# A nanobody against ribosomal protein uL29

The target was uL29, a small protein of the large ribosomal subunit, from the bacterial FCB group. The site spanned its N-terminal loop and neighbouring helical surfaces, mixing charged, polar and hydrophobic side chains.

Target sequence: MKATKPTELRELSVADLETRLEENRKSLRDMRFKKAVSGQLENPTALRVTRKEIARIETIITEKQGA

Starting nanobody: EVQLVESGGGLVQAGDSLRLSCTASGRTSLIYYVAWFRQAPGKEREFVSVIKLLDGNTDYADSVRGRFSISADSAKNTVYLQMNSLKPEDTAVYYCAVTLVGTSSGARRPEGYDHWGQGTQVTVSS

In silico complex, binder last:
């Protein structure tokens, strides 16, 4: 699994960042749902990297909007 | 910008294996999905396989499930498609494609991908 460089994320528009954020949020929901219904062991690294990506994108959106 | 180069295609016999490579250059850390599509003469471009680089999640078309395997080597910025038990029906030009932001139309649809390689020919003779 490969972490995204924050400098490259900052090059995306807010609209593109929001699209990517929603993709990651959906992915997180899907991982949690599969665990709840099937008892499948999740890849623990996948959860962590997805959460980190979400947090990073949220921070960058806030920076771009002047907060 | 992202550039993609496919390699590893060729002529093989039915039952053989091939490994295709897709090497990315440019702004590669943004790549979100990497997919393989294929197009046989006179047919539309068909989904083969996809990997999400962030978490390693994969998906396959039913026609290749169990025979093909997609993987990534992040250190080399390269995604592989291992094709085992090849059939004449697998004959096509294979393309890699990427999206940097994800896709509302789904990872299986070619309309969701922004950057495409030039393709590599795979021919499987009986």
């Amino acid at each position: 699994m490969k972490a995204t460089k924050p400098t490259e994320l900052r090059e995306l528009s807010v609209a593109d960042l929001e699209t990517r954020l929603e993709e990651n949020r959906k992915s997180l929901r899907d991982m949690r749902f599969k665990k709840a219904v099937s008892g499948q062991l999740e890849n623990p690294t996948a959860l962590r990297v997805t959460r980190k990506e979400i947090a990073r994108i949220e921070t960058i959106i806030t920076e771009k909007q002047g907060a | 910008e992202v550039q993609l180069v496919e390699s590893g295609g060729g002529l093989v016999q039915a039952g053989d294996s091939l490994r295709l490579s897709c090497t990315a250059s440019g702004r590669t850390s943004l790549i979100y999905y990497v997919a393989w599509f294929r197009q046989a003469p006179g047919k539309e471009r068909e989904f083969v396989s996809v990997i999400k680089l962030l978490d390693g999640n994969t998906d396959y078309a039913d026609s290749v499930r169990g025979r093909f395997s997609i993987s990534a080597d992040s250190a080399k910025n390269t995604v592989y498609l291992q094709m085992n038990s090849l059939k004449p029906e697998d004959t096509a030009v294979y393309y890699c494609a990427v999206t940097l932001v994800g896709t509302s139309s789904g990872a299986r649809r070619p309309e969701g991908y922004d950057h495409w390689g030039q393709g590599t020919q795979v021919t499987v003779s009986s």

Numbering runs sequentially along each chain, without an antibody scheme. All structures and changes in binding came from computation, not experiment. Each step modified the current lead, the best design up to that point.

## The three loops along the site

The first step combined S29→R in CDR1 with L100→F in CDR3, and this sequence was predicted to bind about as tightly as the start. Arginine replaced a hydrogen bond to the target's E8 with a salt bridge, but approached the target's positive K5, perhaps offsetting the gain. Position 100 kept its backbone hydrogen bond to the target's R20.

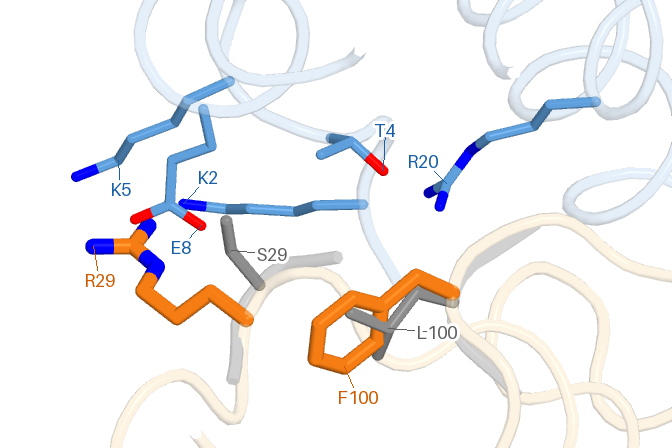
S29→R and L100→F near the target's K5, E8 and R20, with old side chains gray, new ones orange and target residues blue. In every panel, a dashed line is a polar contact in that particular model; some don't hold up in repeat predictions, and the text doesn't count them.

The form carrying R27→N, K52→N and G102→N, one in each CDR, performed worse in prediction than the current lead. No reliable placement emerged. Shorter, neutral side chains may have forfeited binder R27's salt bridge to the target's E11 and K52's hydrogen bond to the target's S27.

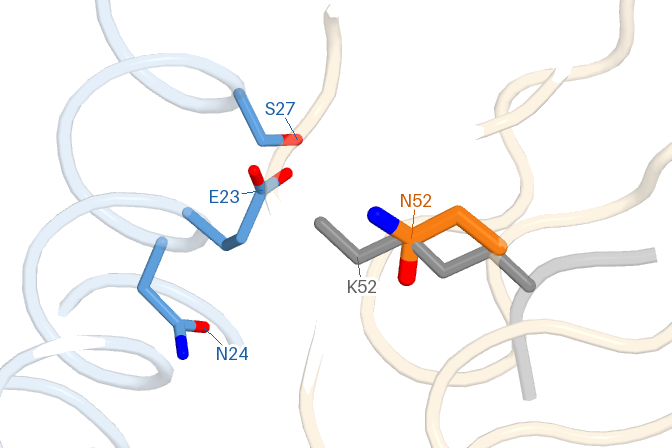
K52→N beside the target's E23, N24 and S27.

With K52→W and L53→I in CDR2, the modelled complex weakened. Its arrangement was uncertain. L53 had only grazed the target's N-terminus, so a bulky indole replacing the lysine that reached the target's S27 was the likelier, though unproven, cause.

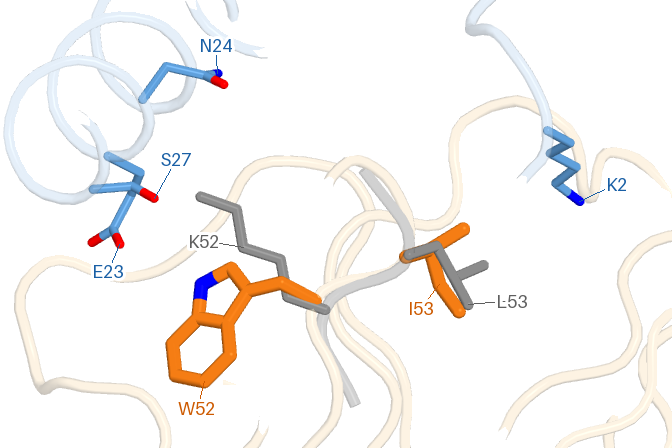
K52→W and L53→I with the target's K2, E23, N24 and S27.

In the presence of S29→R, N57→S in CDR2 and S104→H in CDR3, predicted binding appeared enhanced, and this design became the current lead. R29 again paired with the target's E8. Where serine had just brushed the target's E23, the larger H104 rested against the target's T19. Position 57 made no lasting contact. Histidine plausibly helped, but was never tested alone.

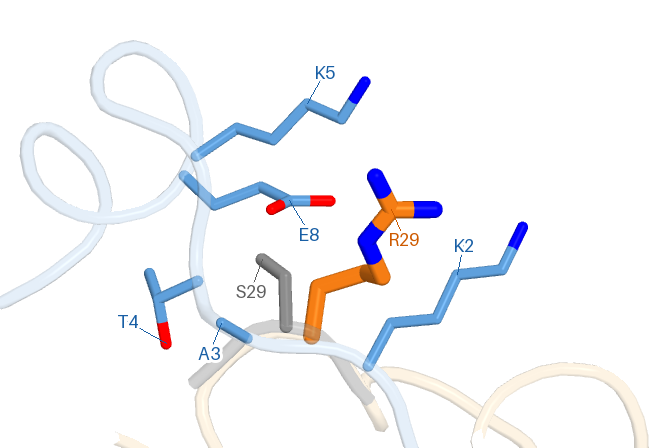
S29→R beside the target's K2, K5 and E8.

## Around the middle of CDR1

Once L30→F in CDR1 and V101→A in CDR3 were introduced, binding was expected to stay level with the current lead, which was retained. F30 preserved leucine's contacts with the target's E8 and L12 and added E11, while the smaller A101 lost the target's L12. The binder also gained contacts with the target's N-terminus, but its Y32 no longer nestled against the target's N24.

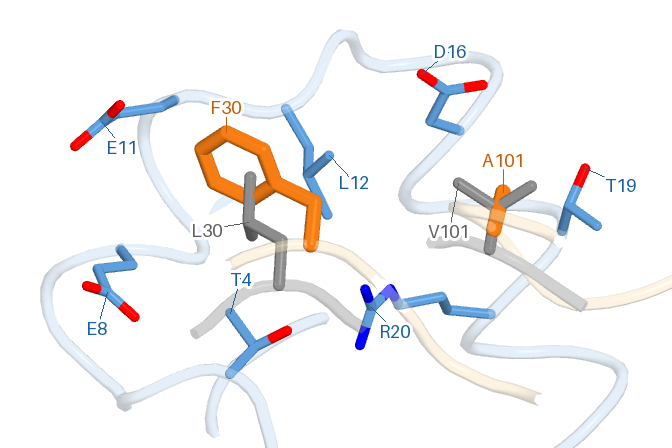
L30→F and V101→A with the target's E8, E11, L12, D16 and T19.

Were L30→N and L100→D made, recognition was predicted to deteriorate sharply. The variant could not be placed reliably. Both leucines had hydrogen-bonded to the target's R20 through their backbones, but L30 also covered the target's L12, a greasy surface that probably suited asparagine poorly.

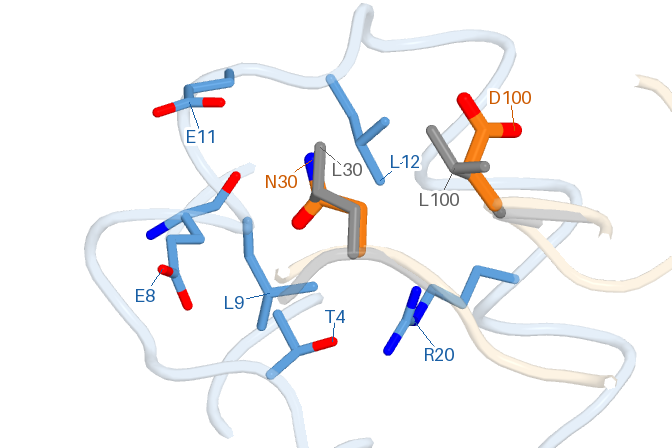
L30→N and L100→D, overlaid on the earlier pose, near the target's E8, L12 and R20.

The sequence containing Y33→G in CDR1 and K52→D was predicted to bind more loosely. Its position was unresolved. Glycine removed the ring and hydroxyl that had engaged the target's E23, and aspartate brought negative charge near that same glutamate. Either could have hurt.

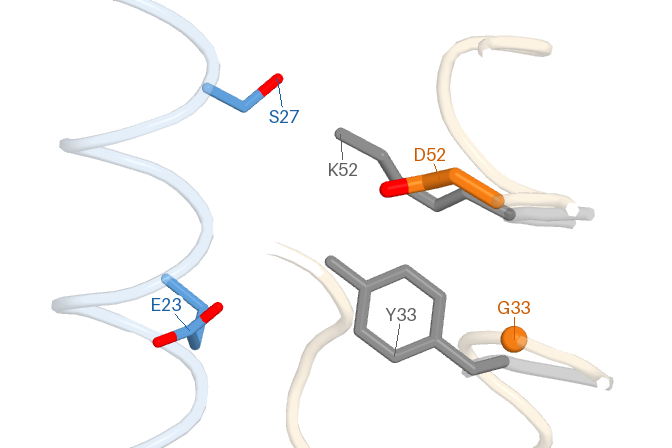
Y33→G and K52→D with the target's E23 and S27.

The form with L30→Y, Y32→A and the CDR2 substitution L54→F performed far worse in prediction than the current lead. No trustworthy pose was found. Alanine could not reproduce Y32's spread across the target's R20, E23 and N24, or its hydrogen bond to N24. Larger rings might also have crowded the target's L12 and V49, although phenylalanine had been tolerated at binder position 30.

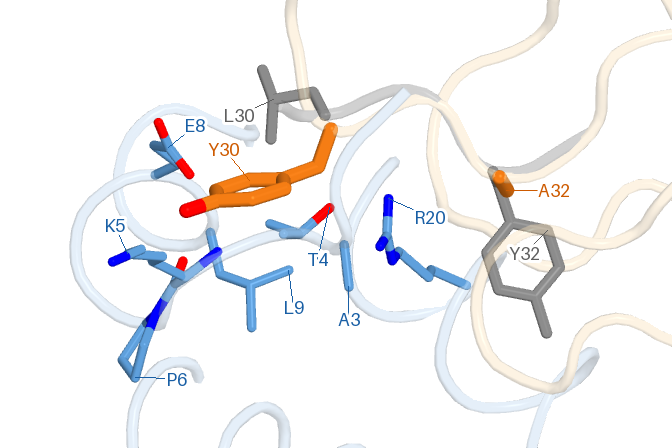
L30→Y and Y32→A, overlaid on the earlier pose, near the target's E8, L9 and R20.

Owing to L30→R and Y32→R, the modelled complex weakened greatly. The geometry was uncertain, but both positions had lain beside the target's R20, so repulsion may have compounded the loss of hydrophobic and aromatic packing.

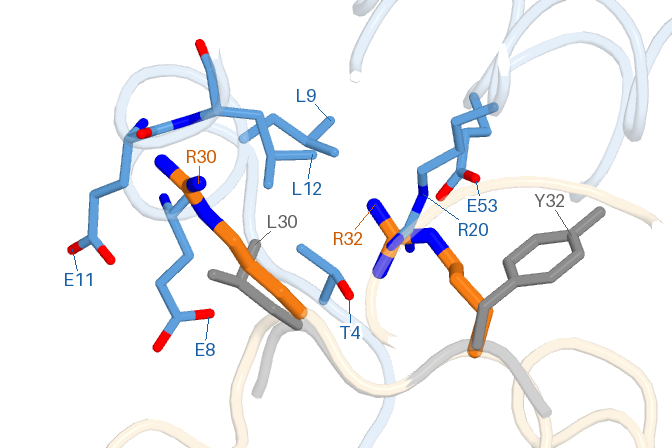
L30→R and Y32→R, overlaid on the earlier pose, near the target's L12, R20 and E53.

## The CDR2 tip and the flanks of CDR1

With Y32→L, L54→S and D55→Y present, predicted binding appeared diminished. No dependable pose resulted. Leucine lacked the hydroxyl Y32 had offered the target's N24, serine was a poor replacement for L54 against the target's V49, and tyrosine added bulk where D55 had met the target's A46. Their effects could not be separated.

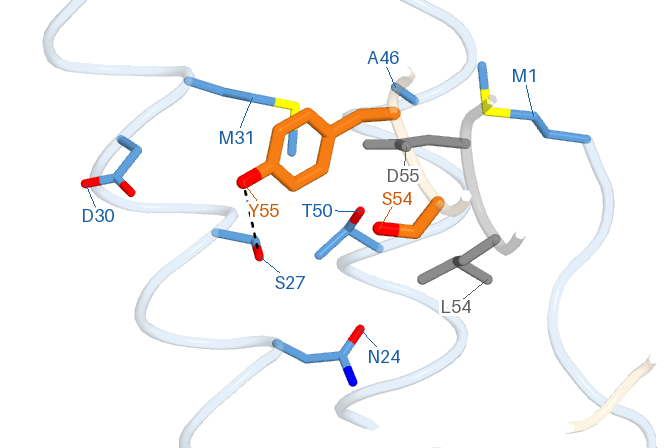
D55→Y and L54→S with the target's S27, M31, A46 and T50.

For the variant with R29→D, D55→E and L100→T, binding was expected to fall far below the current lead's. Its placement was unclear. Charge reversal at binder position 29 turned a partner for the target's E8 into a like charge, a plausible cause, though the other substitutions may have contributed.

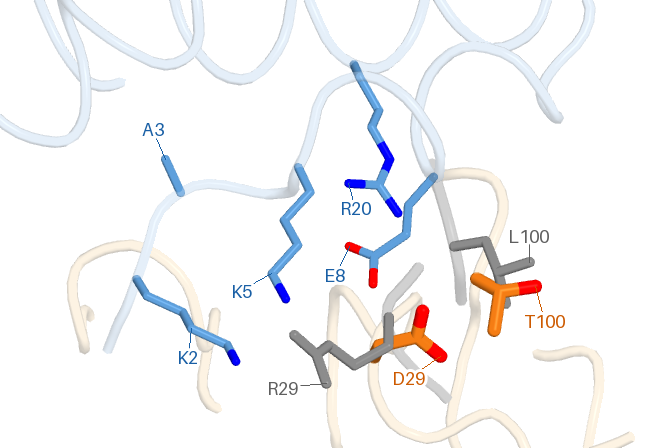
R29→D and L100→T with the target's K5, E8 and R20.

Were D55→G and L100→I made, recognition was predicted to decline steeply. The model settled on no clear arrangement. D55 had touched the target's A46, and L100 had bonded to the target's R20 through its backbone. These modest contacts hardly explained the drop; glycine's flexibility or isoleucine's branching might have reshaped the loops.

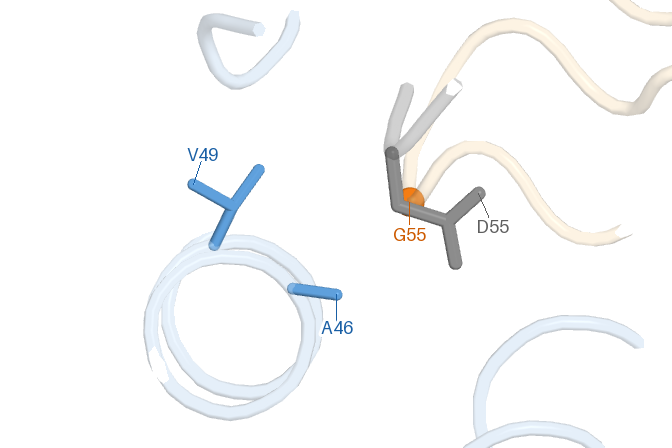
D55→G beside the target's A46 and V49.

The sequence containing R27→F and I31→Y, both in CDR1, was predicted to bind more loosely. Phenylalanine gave up the salt bridge to the target's E11, while Y31, replacing a residue without stable contacts, merely skimmed the target's R20. Binder R29 also lost the target's E8, and V101 its backbone bond to R20, suggesting a wider shift.

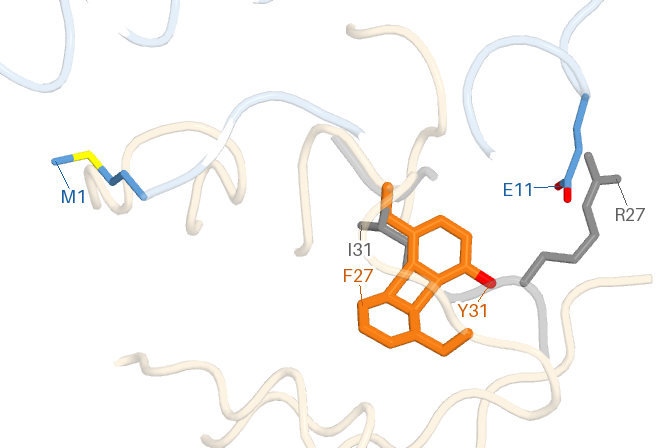
R27→F and I31→Y with the target's M1 and E11.

The L30→A, Y32→D form performed far worse in prediction than the current lead. It had no convincing placement. Alanine offered little to cover the target's L12, and aspartate exchanged an aromatic ring for a negative charge near the target's E23, both plausible penalties.

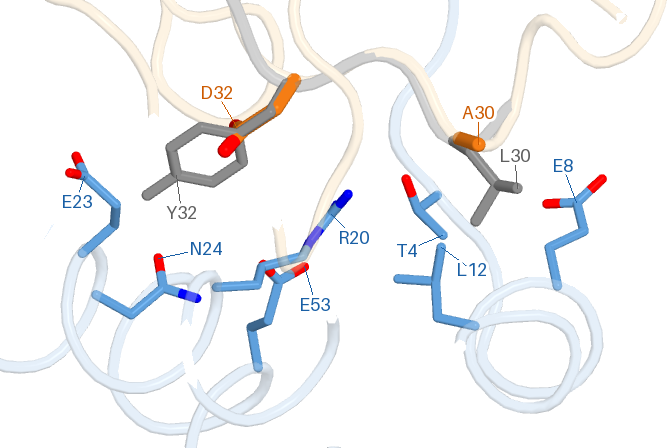
L30→A and Y32→D, overlaid on the earlier pose, near the target's L12, R20, E23 and N24.

## CDR3 and its neighbouring loops

With K52→Q and V101→A, the modelled complex strengthened, and this design became the current lead. Q52 only grazed the target's N24 and S27, but binder D55 left the target's A46 and took over hydrogen bonding to S27. A101 lost the target's L12 while keeping D16, T19 and its backbone bond to R20. Since V101→A had earlier appeared in a level result, the CDR2 rearrangement may have mattered, though neither substitution was isolated.

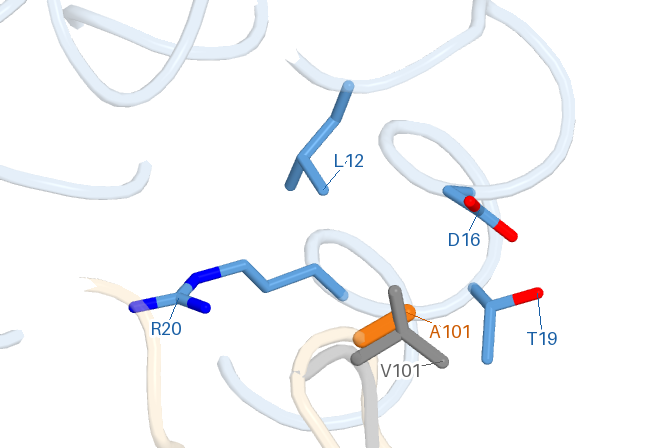
V101→A with the target's L12, D16, T19 and R20.

In the presence of R29→S and the CDR3 substitution G106→D, predicted binding appeared greatly diminished. R29 had by now bridged both E8 and E11 of the target; serine managed only a hydrogen bond to E8. Position 106 made no lasting contact either way, although replacing glycine could have strained the loop.

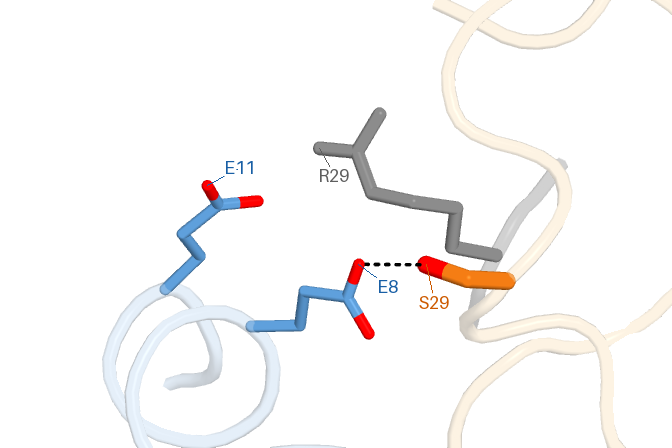
R29→S beside the target's E8 and E11.

Once L100→F and D114→K were introduced in CDR3, binding was expected to increase, making this the current lead. F100 kept its backbone bond to the target's R20 and reached the target's L12, perhaps using room vacated by V101→A. K114 made no stable contact, but might have acted through overall charge. Binder L54 gained the target's T50, and H104 a backbone bond to the target's E23. Meanwhile, R29 lost its bridge to the target's E11 and neared K5, and A101 lost the target's T19 and R20.

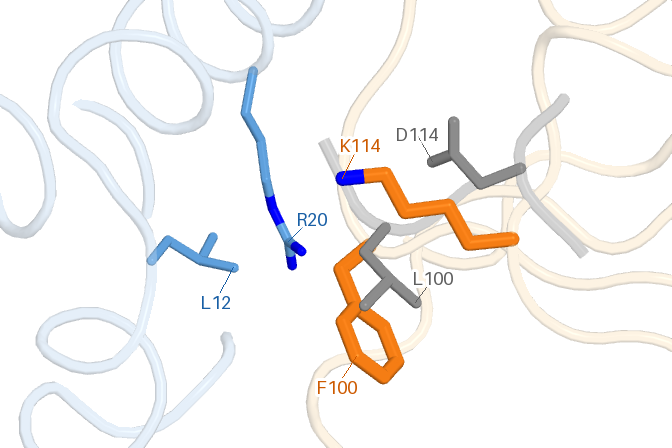
L100→F and D114→K, with the target's L12 and R20.

Were R27→I and the CDR2 substitution G56→R made, recognition was predicted to deteriorate sharply. No reliable pose remained. Isoleucine could not form R27's salt bridge with the target's E11. G56 had made no lasting contact, but arginine there might have distorted CDR2.

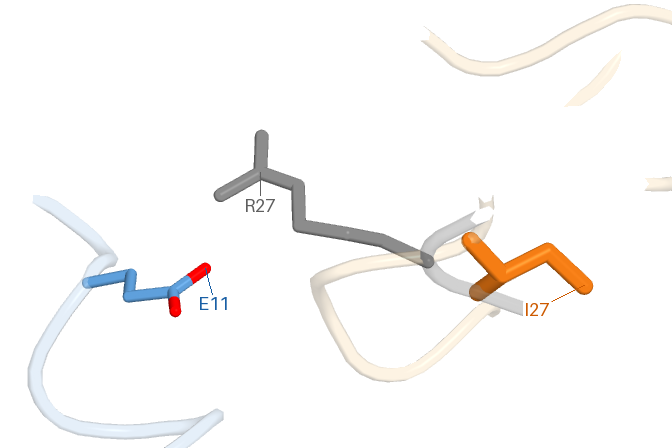
R27→I, overlaid on the earlier pose, beside the target's E11.

## The whole interface

The best design carried S29→R, K52→Q, N57→S, L100→F, V101→A, S104→H and D114→K. It was predicted to bind far better than the start, with moderate confidence in its interface.

Final nanobody: EVQLVESGGGLVQAGDSLRLSCTASGRTRLIYYVAWFRQAPGKEREFVSVIQLLDGSTDYADSVRGRFSISADSAKNTVYLQMNSLKPEDTAVYYCAVTFAGTHSGARRPEGYKHWGQGTQVTVSS

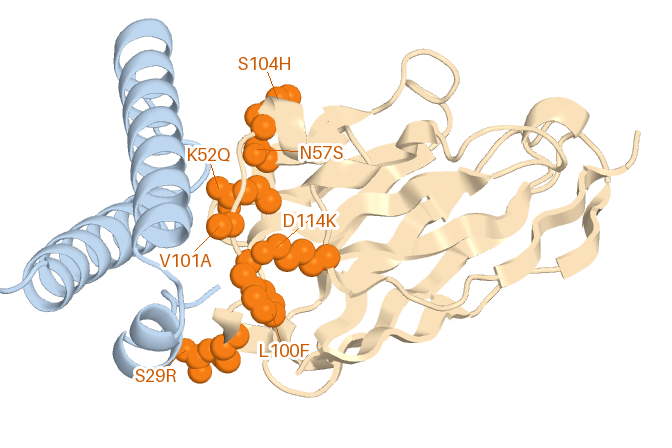
The final complex, with the target pale blue, the binder pale orange and side chains differing from the start as orange spheres.

Because substitutions came in groups, the preferences are inferences. In CDR1, the predictions favored arginines at 27 and 29, facing the target's E11 and E8; in the final model, R29 also hydrogen-bonded to the target's N-terminal backbone. They favored leucine or phenylalanine at 30 over the target's L12, and tyrosines at 32 and 33 for the target's N24 and E23.

In CDR2, they favored L54 against the target's V49, T50 and E53, and glutamine at 52 with D55 bonding to the target's S27. In CDR3, they favored F100 with a small A101 near the target's L12 and D16, H104 beside the target's E23, and loop shapes that let the backbones of binder residues 30 and 100 reach the target's R20.

The predictions argued against removing either CDR1 arginine, making position 30 small, polar or charged, or replacing either tyrosine. Variants that replaced the binder's glycines at 56, 102 or 106 also fared poorly, so even loop positions with little target contact deserve care.